# Exploring an antibody interface with prefoldin subunit beta

Our target is archaeal prefoldin subunit beta: MLPNSLLKQPVGAIRISEEASAEEIQSLARELQILRSQIQTISSQNSEYGITVEALSNQDPERPVYRSLGNILLEVDDRQSLESELKDAQDALKEHLSRLVEREESIRKRYEEMVESYERA

We start from this antibody Fv, with each chain numbered sequentially: VH: QVQLVQSGAEVKKPGASVKVSCKASGYTFRNYIINWMRQAPGQGLEWMGWIDVLNGETTYADKFQGRVTFTLDTSISTAYMELSRLRSDDTAVYYCARGKILGNFGIFITDIWGQGTLVTVSS VL: DVVMTQSPLSLPVTLGQPASISCRSSQSLMNSYGFDYLHWYLQKPGQSPQLLIYLAIKRYSGVPDRFSGSGSGTDFTLKISRVEAEDVGVYYCMQNLNGLVTFGQGTKLEIK

This is the structural model for those sequences.
Amino acid sequence: MLPNSLLKQPVGAIRISEEASAEEIQSLARELQILRSQIQTISSQNSEYGITVEALSNQDPERPVYRSLGNILLEVDDRQSLESELKDAQDALKEHLSRLVEREESIRKRYEEMVESYERA
Amino acid sequence: QVQLVQSGAEVKKPGASVKVSCKASGYTFRNYIINWMRQAPGQGLEWMGWIDVLNGETTYADKFQGRVTFTLDTSISTAYMELSRLRSDDTAVYYCARGKILGNFGIFITDIWGQGTLVTVSS
Amino acid sequence: DVVMTQSPLSLPVTLGQPASISCRSSQSLMNSYGFDYLHWYLQKPGQSPQLLIYLAIKRYSGVPDRFSGSGSGTDFTLKISRVEAEDVGVYYCMQNLNGLVTFGQGTKLEIK
Repeated sequence: MLPNSLLKQPVGAIRISEEASAEEIQSLARELQILRSQIQTISSQNSEYGITVEALSNQDPERPVYRSLGNILLEVDDRQSLESELKDAQDALKEHLSRLVEREESIRKRYEEMVESYERA
Repeated sequence: QVQLVQSGAEVKKPGASVKVSCKASGYTFRNYIINWMRQAPGQGLEWMGWIDVLNGETTYADKFQGRVTFTLDTSISTAYMELSRLRSDDTAVYYCARGKILGNFGIFITDIWGQGTLVTVSS
Repeated sequence: DVVMTQSPLSLPVTLGQPASISCRSSQSLMNSYGFDYLHWYLQKPGQSPQLLIYLAIKRYSGVPDRFSGSGSGTDFTLKISRVEAEDVGVYYCMQNLNGLVTFGQGTKLEIK
């Protein structure tokens, strides 16, 4: 019976084939790229909503506020409803950003571990 | 208090039409959309379409295209759904529901529903 | 057309125990910003549906924190950590990606 020392590798490491491991690494890399783009976009939108909500709450209540509908500006007749709408949108963006960041951290950790395992094999 | 109040129950014969009203109160009517759904006895929910109160744009589910019409009377904050050429399998509770617009992402959240209107179609 | 499939369709649960409802879509409900256009409703006996969870994970105002949503893309889950008597009813998932709306078949939750 030949000892497994001739292979110089654990059985578990051999079961992670180079083709399967490389494909999974490439898939994780593509997912990270998409996630990071989404995080950048949502973070920018969250900042813009924050600025808008603050500006609206500090604006002189006697000055008109307008919103865009296509290429036309329409005067807002219910500022409290608009402010509530914007705050709800910002809350959704904050929660969504947290979700994306947590997922990016999880995928990044898995990617780094898989790359390290692949390089050692 | 945000609410949608619908017209009362109706009994119709096959081939007739029905028009259900949905009166909104407690919010600025034109800033939201109105969805219409129905639910046959003992069955699940079925979407019929929506109308954008601001511009009157409508989208009808394919199943109802050509038989359903959504209209508005913004002067009394009321939406209407008319279903024509009624059949016995149109017997259902019909609901209106408000679509809240969330930011500029094209997201409509259906948050407030009317009490429902039973329409019975029988010979 | 997007098809929404719920499981189970009938869910008897002992009071105080957790419950879990699955919803699967025939295509991804995620938009280009990563939002999932998946929402959960409860219809209590004799009542209109009420919104519980929107955008897969966001709890609607006034909904108890024992309700939570999870999942992404095509597979979604609604969880109730401890079922109470007032949770009895039919649960629906709903998608509205691209302005067209589809409901799941419903899951009837009952206290056994």

Every structure and binding outcome here is a prediction, with no experimental measurement behind it.

## 1. Light Met30Leu

We begin in CDR-L1 with light Met30Leu. The starting design has no reliable placement on the target, so we cannot say what the methionine touches.

Predicted binding is reduced, and the starting design remains our baseline, the best design so far. The leucine variant cannot be placed reliably either, leaving no contacts to explain the difference.

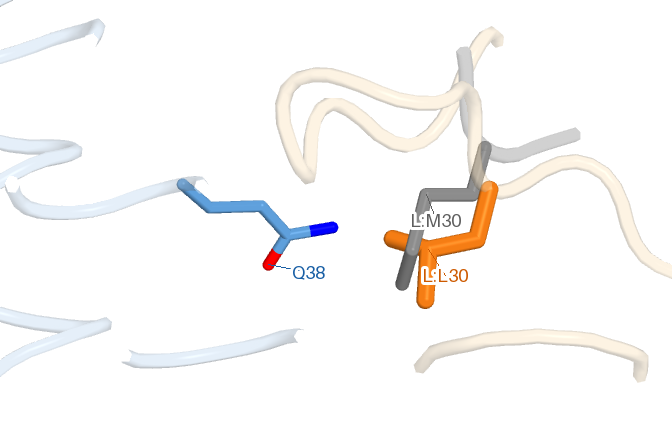
Light Met30Leu is shown with target Gln38, with the old side chain in gray, the new in orange and the target in blue. The close-ups each come from a single predicted structure, whose polar contacts are dashed; the text goes by what most predictions agree on, which may be fewer bonds.

## 2. Light Met30Glu

Let's stay with that methionine, whose partners are unknown, and give the position a negative charge: light Met30Glu.

This time predicted binding is improved, and we carry the glutamate forward. A defined complex emerges, in which light Glu30 forms a salt bridge with Arg103 on a target helix. Charge pairing probably provides an anchor that neither methionine nor leucine can offer.

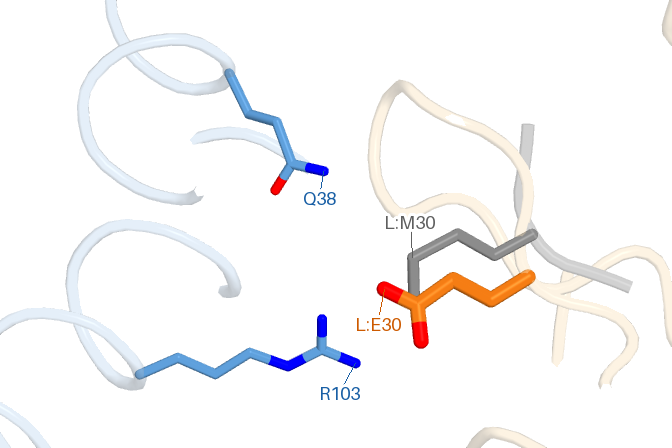
Light Met30Glu is shown with target Gln38 and Arg103.

## 3. Heavy Asn31Ala / light Ser32Gln

Now we have a pair, heavy Asn31Ala / light Ser32Gln. The asparagine, in CDR-H1, only grazes target Arg67. The serine, in CDR-L1, has a backbone hydrogen bond with target Gln38.

Stronger predicted binding brings both substitutions into the baseline. Heavy Ala31 rests against Leu69 on a target strand, while light Gln32 keeps the backbone bond. Elsewhere, heavy Gly103 gains a backbone hydrogen bond to target Tyr49, and light Tyr33 loses its packing against target Ile42. A small nonpolar group plausibly suits the target leucine, but we cannot credit either substitution alone.

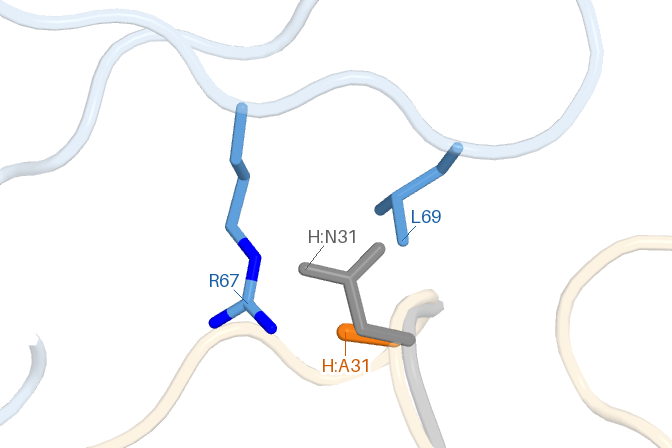
Heavy Asn31Ala appears with target Arg67 and Leu69, with the old binder laid onto the new pose.

## 4. Light Phe35Met/Tyr54Met

Light Phe35Met/Tyr54Met exchanges two aromatic rings for flexible chains. The phenylalanine, in CDR-L1, lies against target Ile42 and His96. The tyrosine, in the framework, just brushes target Asp88 and Ala92.

Predicted binding is weaker, so we keep the baseline. The variant has no dependable pose. Methionine may be a poor replacement for the flat, rigid face of light Phe35, although the framework substitution could also contribute.

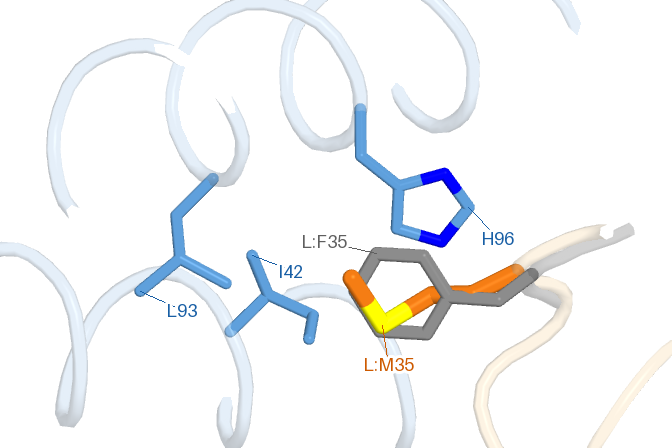
Light Phe35Met is shown with target Ile42, Leu93 and His96.

## 5. Light Tyr37Leu

What about a residue with no consistent target contact? Light Tyr37Leu replaces one in CDR-L1.

The result is improved predicted binding, and the leucine stays. It has no consistent target contact either, and two interactions disappear: light Ile57 packing against target Glu95, and a backbone hydrogen bond from light Gly71 to target Arg99. The contacts do not explain this gain, though an indirect effect on loop shape is possible.

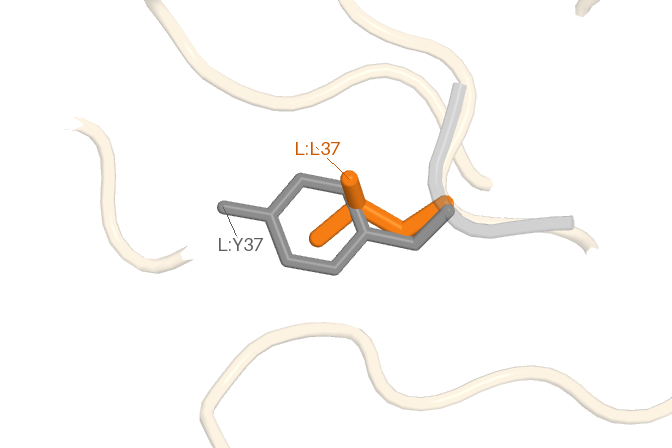
Light Tyr37Leu is shown with no target residue close enough to draw.

## 6. Heavy Phe105Ala / light Tyr33Phe

Next comes heavy Phe105Ala / light Tyr33Phe. Heavy Phe105, in CDR-H3, nestles against target Ile42, Gln45 and Leu93. Light Tyr33, in CDR-L1, leans on target Thr41 and has a backbone hydrogen bond with target His96.

Predicted binding is greatly reduced, and we keep neither substitution. Light Phe33 preserves both of the tyrosine's contacts, but heavy Ala105 scarcely reaches target Gln45. Heavy Ala31 picks up packing against target Arg67. The lost hydrophobic contact in CDR-H3 is the likelier cause, though the pair does not isolate it.

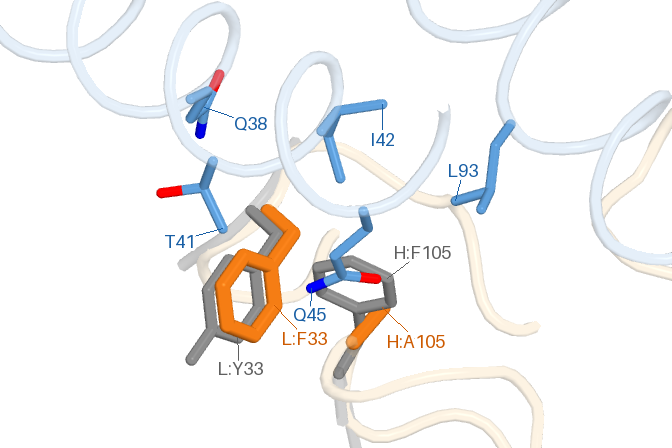
Heavy Phe105Ala / light Tyr33Phe is shown with target Gln38, Thr41, Ile42, Gln45 and Leu93.

## 7. Light Asn31Gln/Lys58Glu

Light Asn31Gln/Lys58Glu lengthens an amide in CDR-L1 and reverses a charge in CDR-L2. The asparagine lightly contacts target Gln38, and the lysine forms a salt bridge with target Glu95.

The baseline stands, because predicted binding is much weaker. No reliable pose remains. Placing a glutamate beside target Glu95 probably turns attraction into repulsion, but we cannot exclude a cost from the glutamine.

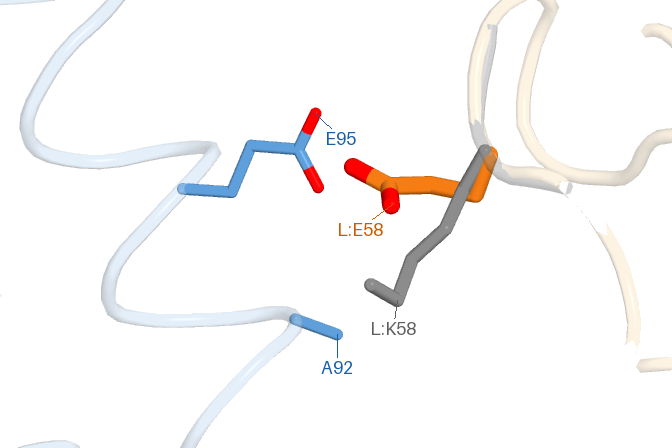
Light Lys58Glu appears with target Ala92 and Glu95, with the variant laid onto the earlier pose.

## 8. Heavy Phe108Tyr

Back in CDR-H3, heavy Phe108Tyr adds a hydroxyl to a ring that makes no lasting contact with the target.

Predicted binding is essentially unchanged, and we retain phenylalanine. The tyrosine also finds no regular partner on the target, so its hydroxyl presumably has little to add or disturb.

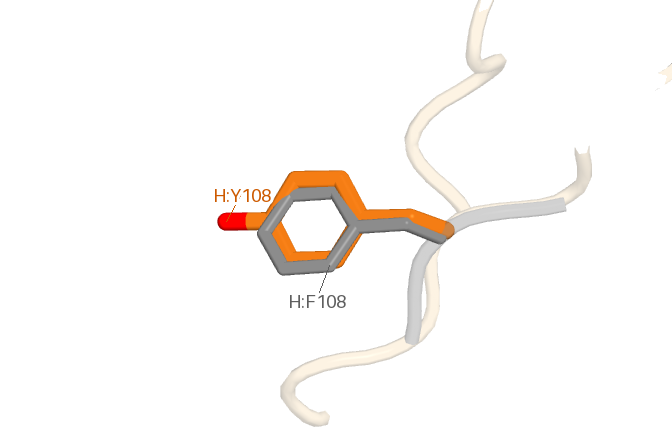
Heavy Phe108Tyr is shown with no target residue near enough to include.

## 9. Light Gln32Glu/Lys58Thr

Consider light Gln32Glu/Lys58Thr. The glutamine has the backbone hydrogen bond with target Gln38, and the lysine pairs with target Glu95.

We get about the same predicted binding, so the baseline does not move. Light Glu32 keeps the backbone bond, while light Thr58 packs against target Ala92 and hydrogen-bonds to Glu95. Heavy Thr28 and Ala31 gain packing against target Leu74 and Arg67, respectively, and heavy Tyr32 gains a hydrogen bond to that arginine. These contacts may offset the missing salt bridge.

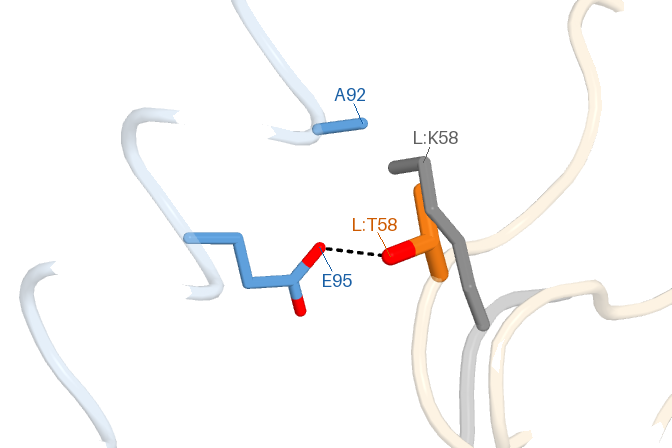
Light Lys58Thr is shown with target Ala92 and Glu95.

## 10. Heavy Val53Ala/Asn104Gln

Heavy Val53Ala/Asn104Gln shortens one side chain and extends another. The valine, in CDR-H2, has no persistent target contact. The asparagine, in CDR-H3, only skims target Gln45.

Predicted binding is stronger, and this variant becomes the baseline. Heavy Ala53 still has no regular target partner, but heavy Gln104 hydrogen-bonds to target Gln45 and Tyr49. The extra methylene probably brings the amide within reach, although the alanine may help indirectly.

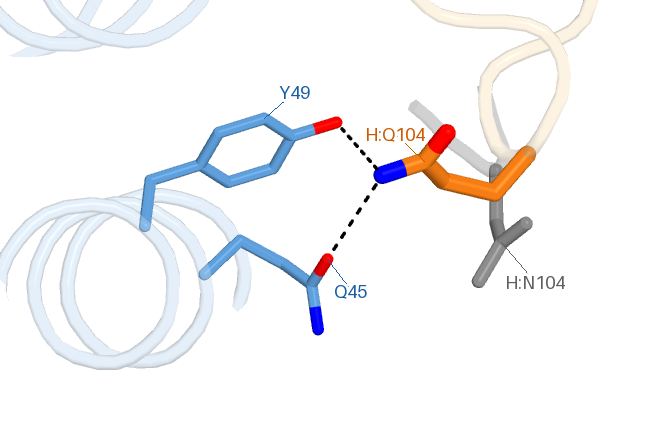
Heavy Asn104Gln is shown with target Gln45 and Tyr49.

## 11. Light Tyr54Phe/Ile57Asp

Now take light Tyr54Phe/Ile57Asp. The tyrosine brushes target Asp88 and Ala92, and the isoleucine, in CDR-L2, lies against target Glu95 and Arg99.

Sharply reduced predicted binding leaves the baseline in place. Light Phe54 grazes only target Ala92. Light Asp57 forms a salt bridge with target Arg99 but also sits near the negatively charged Glu95.

Elsewhere, heavy Gln104 trades its hydrogen bonds for a backbone bond with target Gln45, heavy Gly103 gains a backbone bond to target Tyr49, and light Lys58 gains packing against target Ala92. Repulsion and the loss of isoleucine's packing may outweigh the new contacts, though the missing tyrosine hydroxyl could matter too.

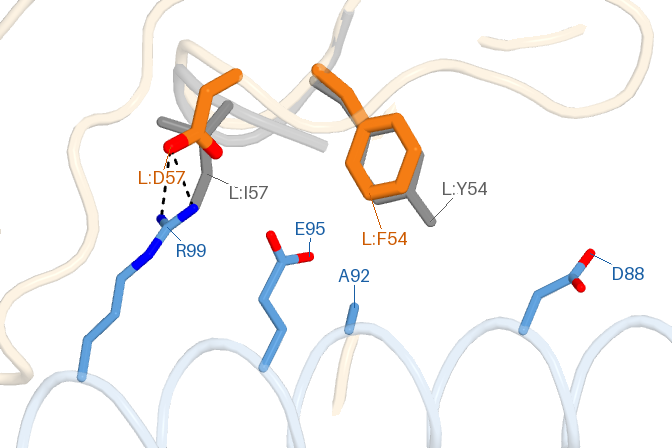
Light Tyr54Phe/Ile57Asp is shown with target Asp88, Ala92, Glu95 and Arg99.

## 12. Heavy Phe105Pro

With heavy Phe105Pro, we return to the CDR-H3 ring that contacts target Ile42, Gln45 and Leu93.

Predicted binding is far weaker, and phenylalanine stays. The antibody can no longer be placed with confidence. Proline restricts the backbone and, like alanine earlier, removes the ring. Both variants suggest that this patch favors a large hydrophobic side chain.

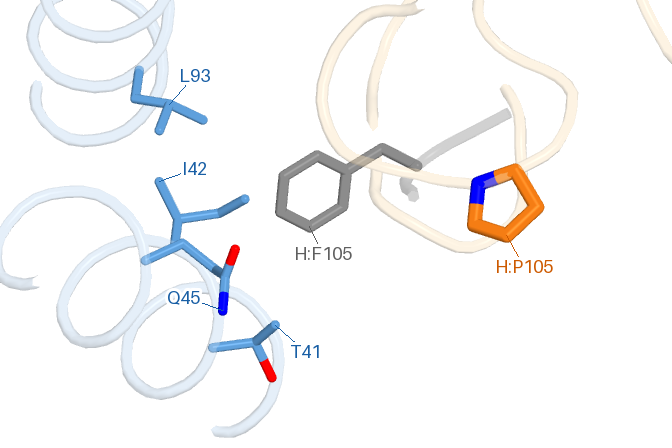
Heavy Phe105Pro is laid onto the earlier pose, with target Thr41, Ile42, Gln45 and Leu93.

## 13. Light Ile57Lys

Light Ile57Lys puts a positive charge where isoleucine meets target Glu95 and Arg99.

Here predicted binding is greatly reduced, so we keep isoleucine. There is no trustworthy pose to inspect, but the aspartate variant offers a clue: beside these oppositely charged target residues, either charge may meet repulsion. Isoleucine can presumably rest on their carbon chains without that penalty.

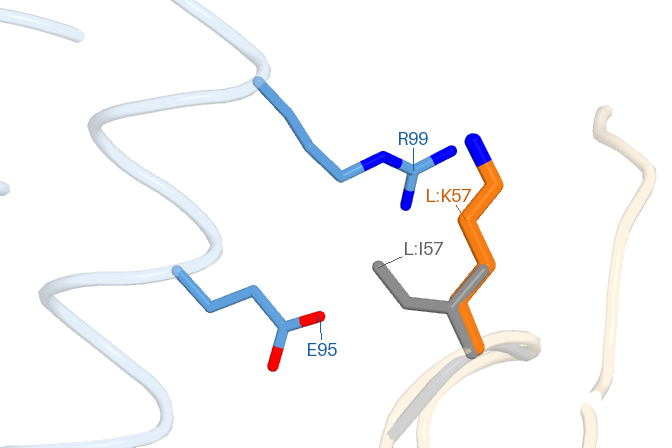
Light Ile57Lys is laid onto the earlier pose, with target Glu95 and Arg99.

## 14. Heavy Tyr32Asn / light Phe35Tyr

We turn to heavy Tyr32Asn / light Phe35Tyr. Heavy Tyr32, in CDR-H1, both hydrogen-bonds to and packs against target Glu85. Light Phe35 contacts target Ile42 and His96.

The pair gives much weaker predicted binding and is set aside. No convincing pose is found. Asparagine may be too short to reach target Glu85, or the added hydroxyl may fit poorly near Ile42. We cannot separate these possibilities.

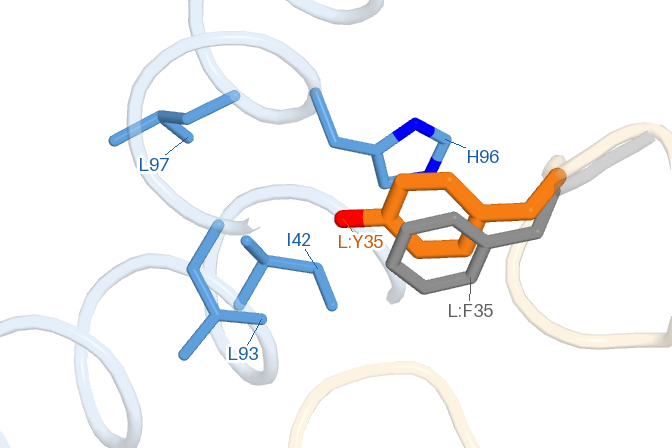
Light Phe35Tyr is laid onto the earlier pose, with target Ile42, Leu93, His96 and Leu97.

## 15. Light Tyr33Ser/Phe35Glu

Light Tyr33Ser/Phe35Glu replaces two CDR-L1 rings with polar side chains. The tyrosine contacts target Thr41 and has its backbone bond with His96, while the phenylalanine lies against target Ile42 and His96.

Predicted binding is severely reduced, and the baseline holds. The antibody adopts a different pose, with light Ser33 hydrogen-bonding to target Asn46 and packing against Lys94. Light Glu35 finds no stable target contact. Together, the substitutions probably remove packing that supports the earlier orientation.

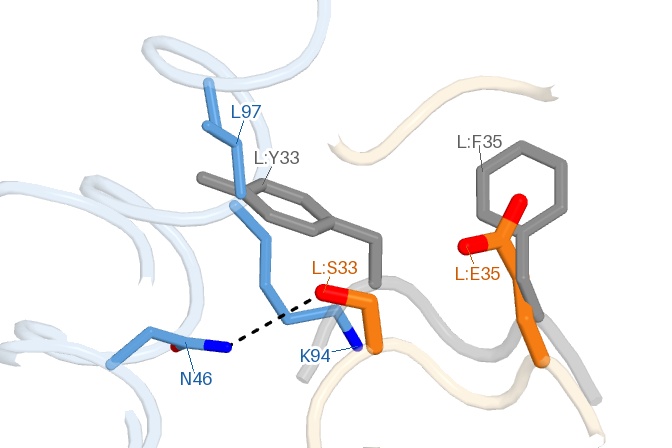
Light Tyr33Ser/Phe35Glu appears with target Asn46, Lys94 and Leu97, with the old binder laid onto the new pose.

## What the predictions favor

Our best design is variant 10, whose sequence is: VH: QVQLVQSGAEVKKPGASVKVSCKASGYTFRAYIINWMRQAPGQGLEWMGWIDALNGETTYADKFQGRVTFTLDTSISTAYMELSRLRSDDTAVYYCARGKILGQFGIFITDIWGQGTLVTVSS VL: DVVMTQSPLSLPVTLGQPASISCRSSQSLENQYGFDLLHWYLQKPGQSPQLLIYLAIKRYSGVPDRFSGSGSGTDFTLKISRVEAEDVGVYYCMQNLNGLVTFGQGTKLEIK

It carries heavy Asn31Ala/Val53Ala/Asn104Gln and light Met30Glu/Ser32Gln/Tyr37Leu. Predicted binding is far stronger than at the start, and the interface is modelled with confidence.

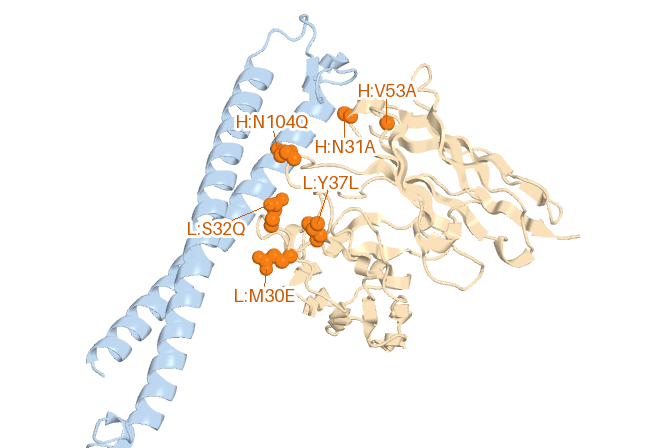
The whole final complex shows the target in pale blue, the binder in pale orange and side chains that differ from the start as orange spheres.

So what does this target want? Along its helices, the predictions favor substantial hydrophobic side chains: heavy Phe105 against target Ile42 and Leu93, and light Phe35 against target Ile42 and His96. Light Tyr33 extends that surface, as do heavy Ile101 and Leu102, two positions we have not varied.

Around this core, they favor matched polar groups: an acid at light 30 for target Arg103, and lysine at light 58 for target Asp91 and Glu95, although threonine appears tolerated there. Light 57 seems best kept nonpolar. With less certainty, because the substitutions come in pairs, they favor a long amide at heavy 104 for target Gln45 and Tyr49, a small nonpolar residue at heavy 31 for target Leu69, and tyrosine at heavy 32 for target Glu85. Leucine at light 37 helps for reasons the contacts do not reveal.

The predictions argue against removing the ring at heavy 105 or putting a charge at light 57. On the evidence of paired substitutions, they also discourage replacing light Phe35 or placing an acid at light 58.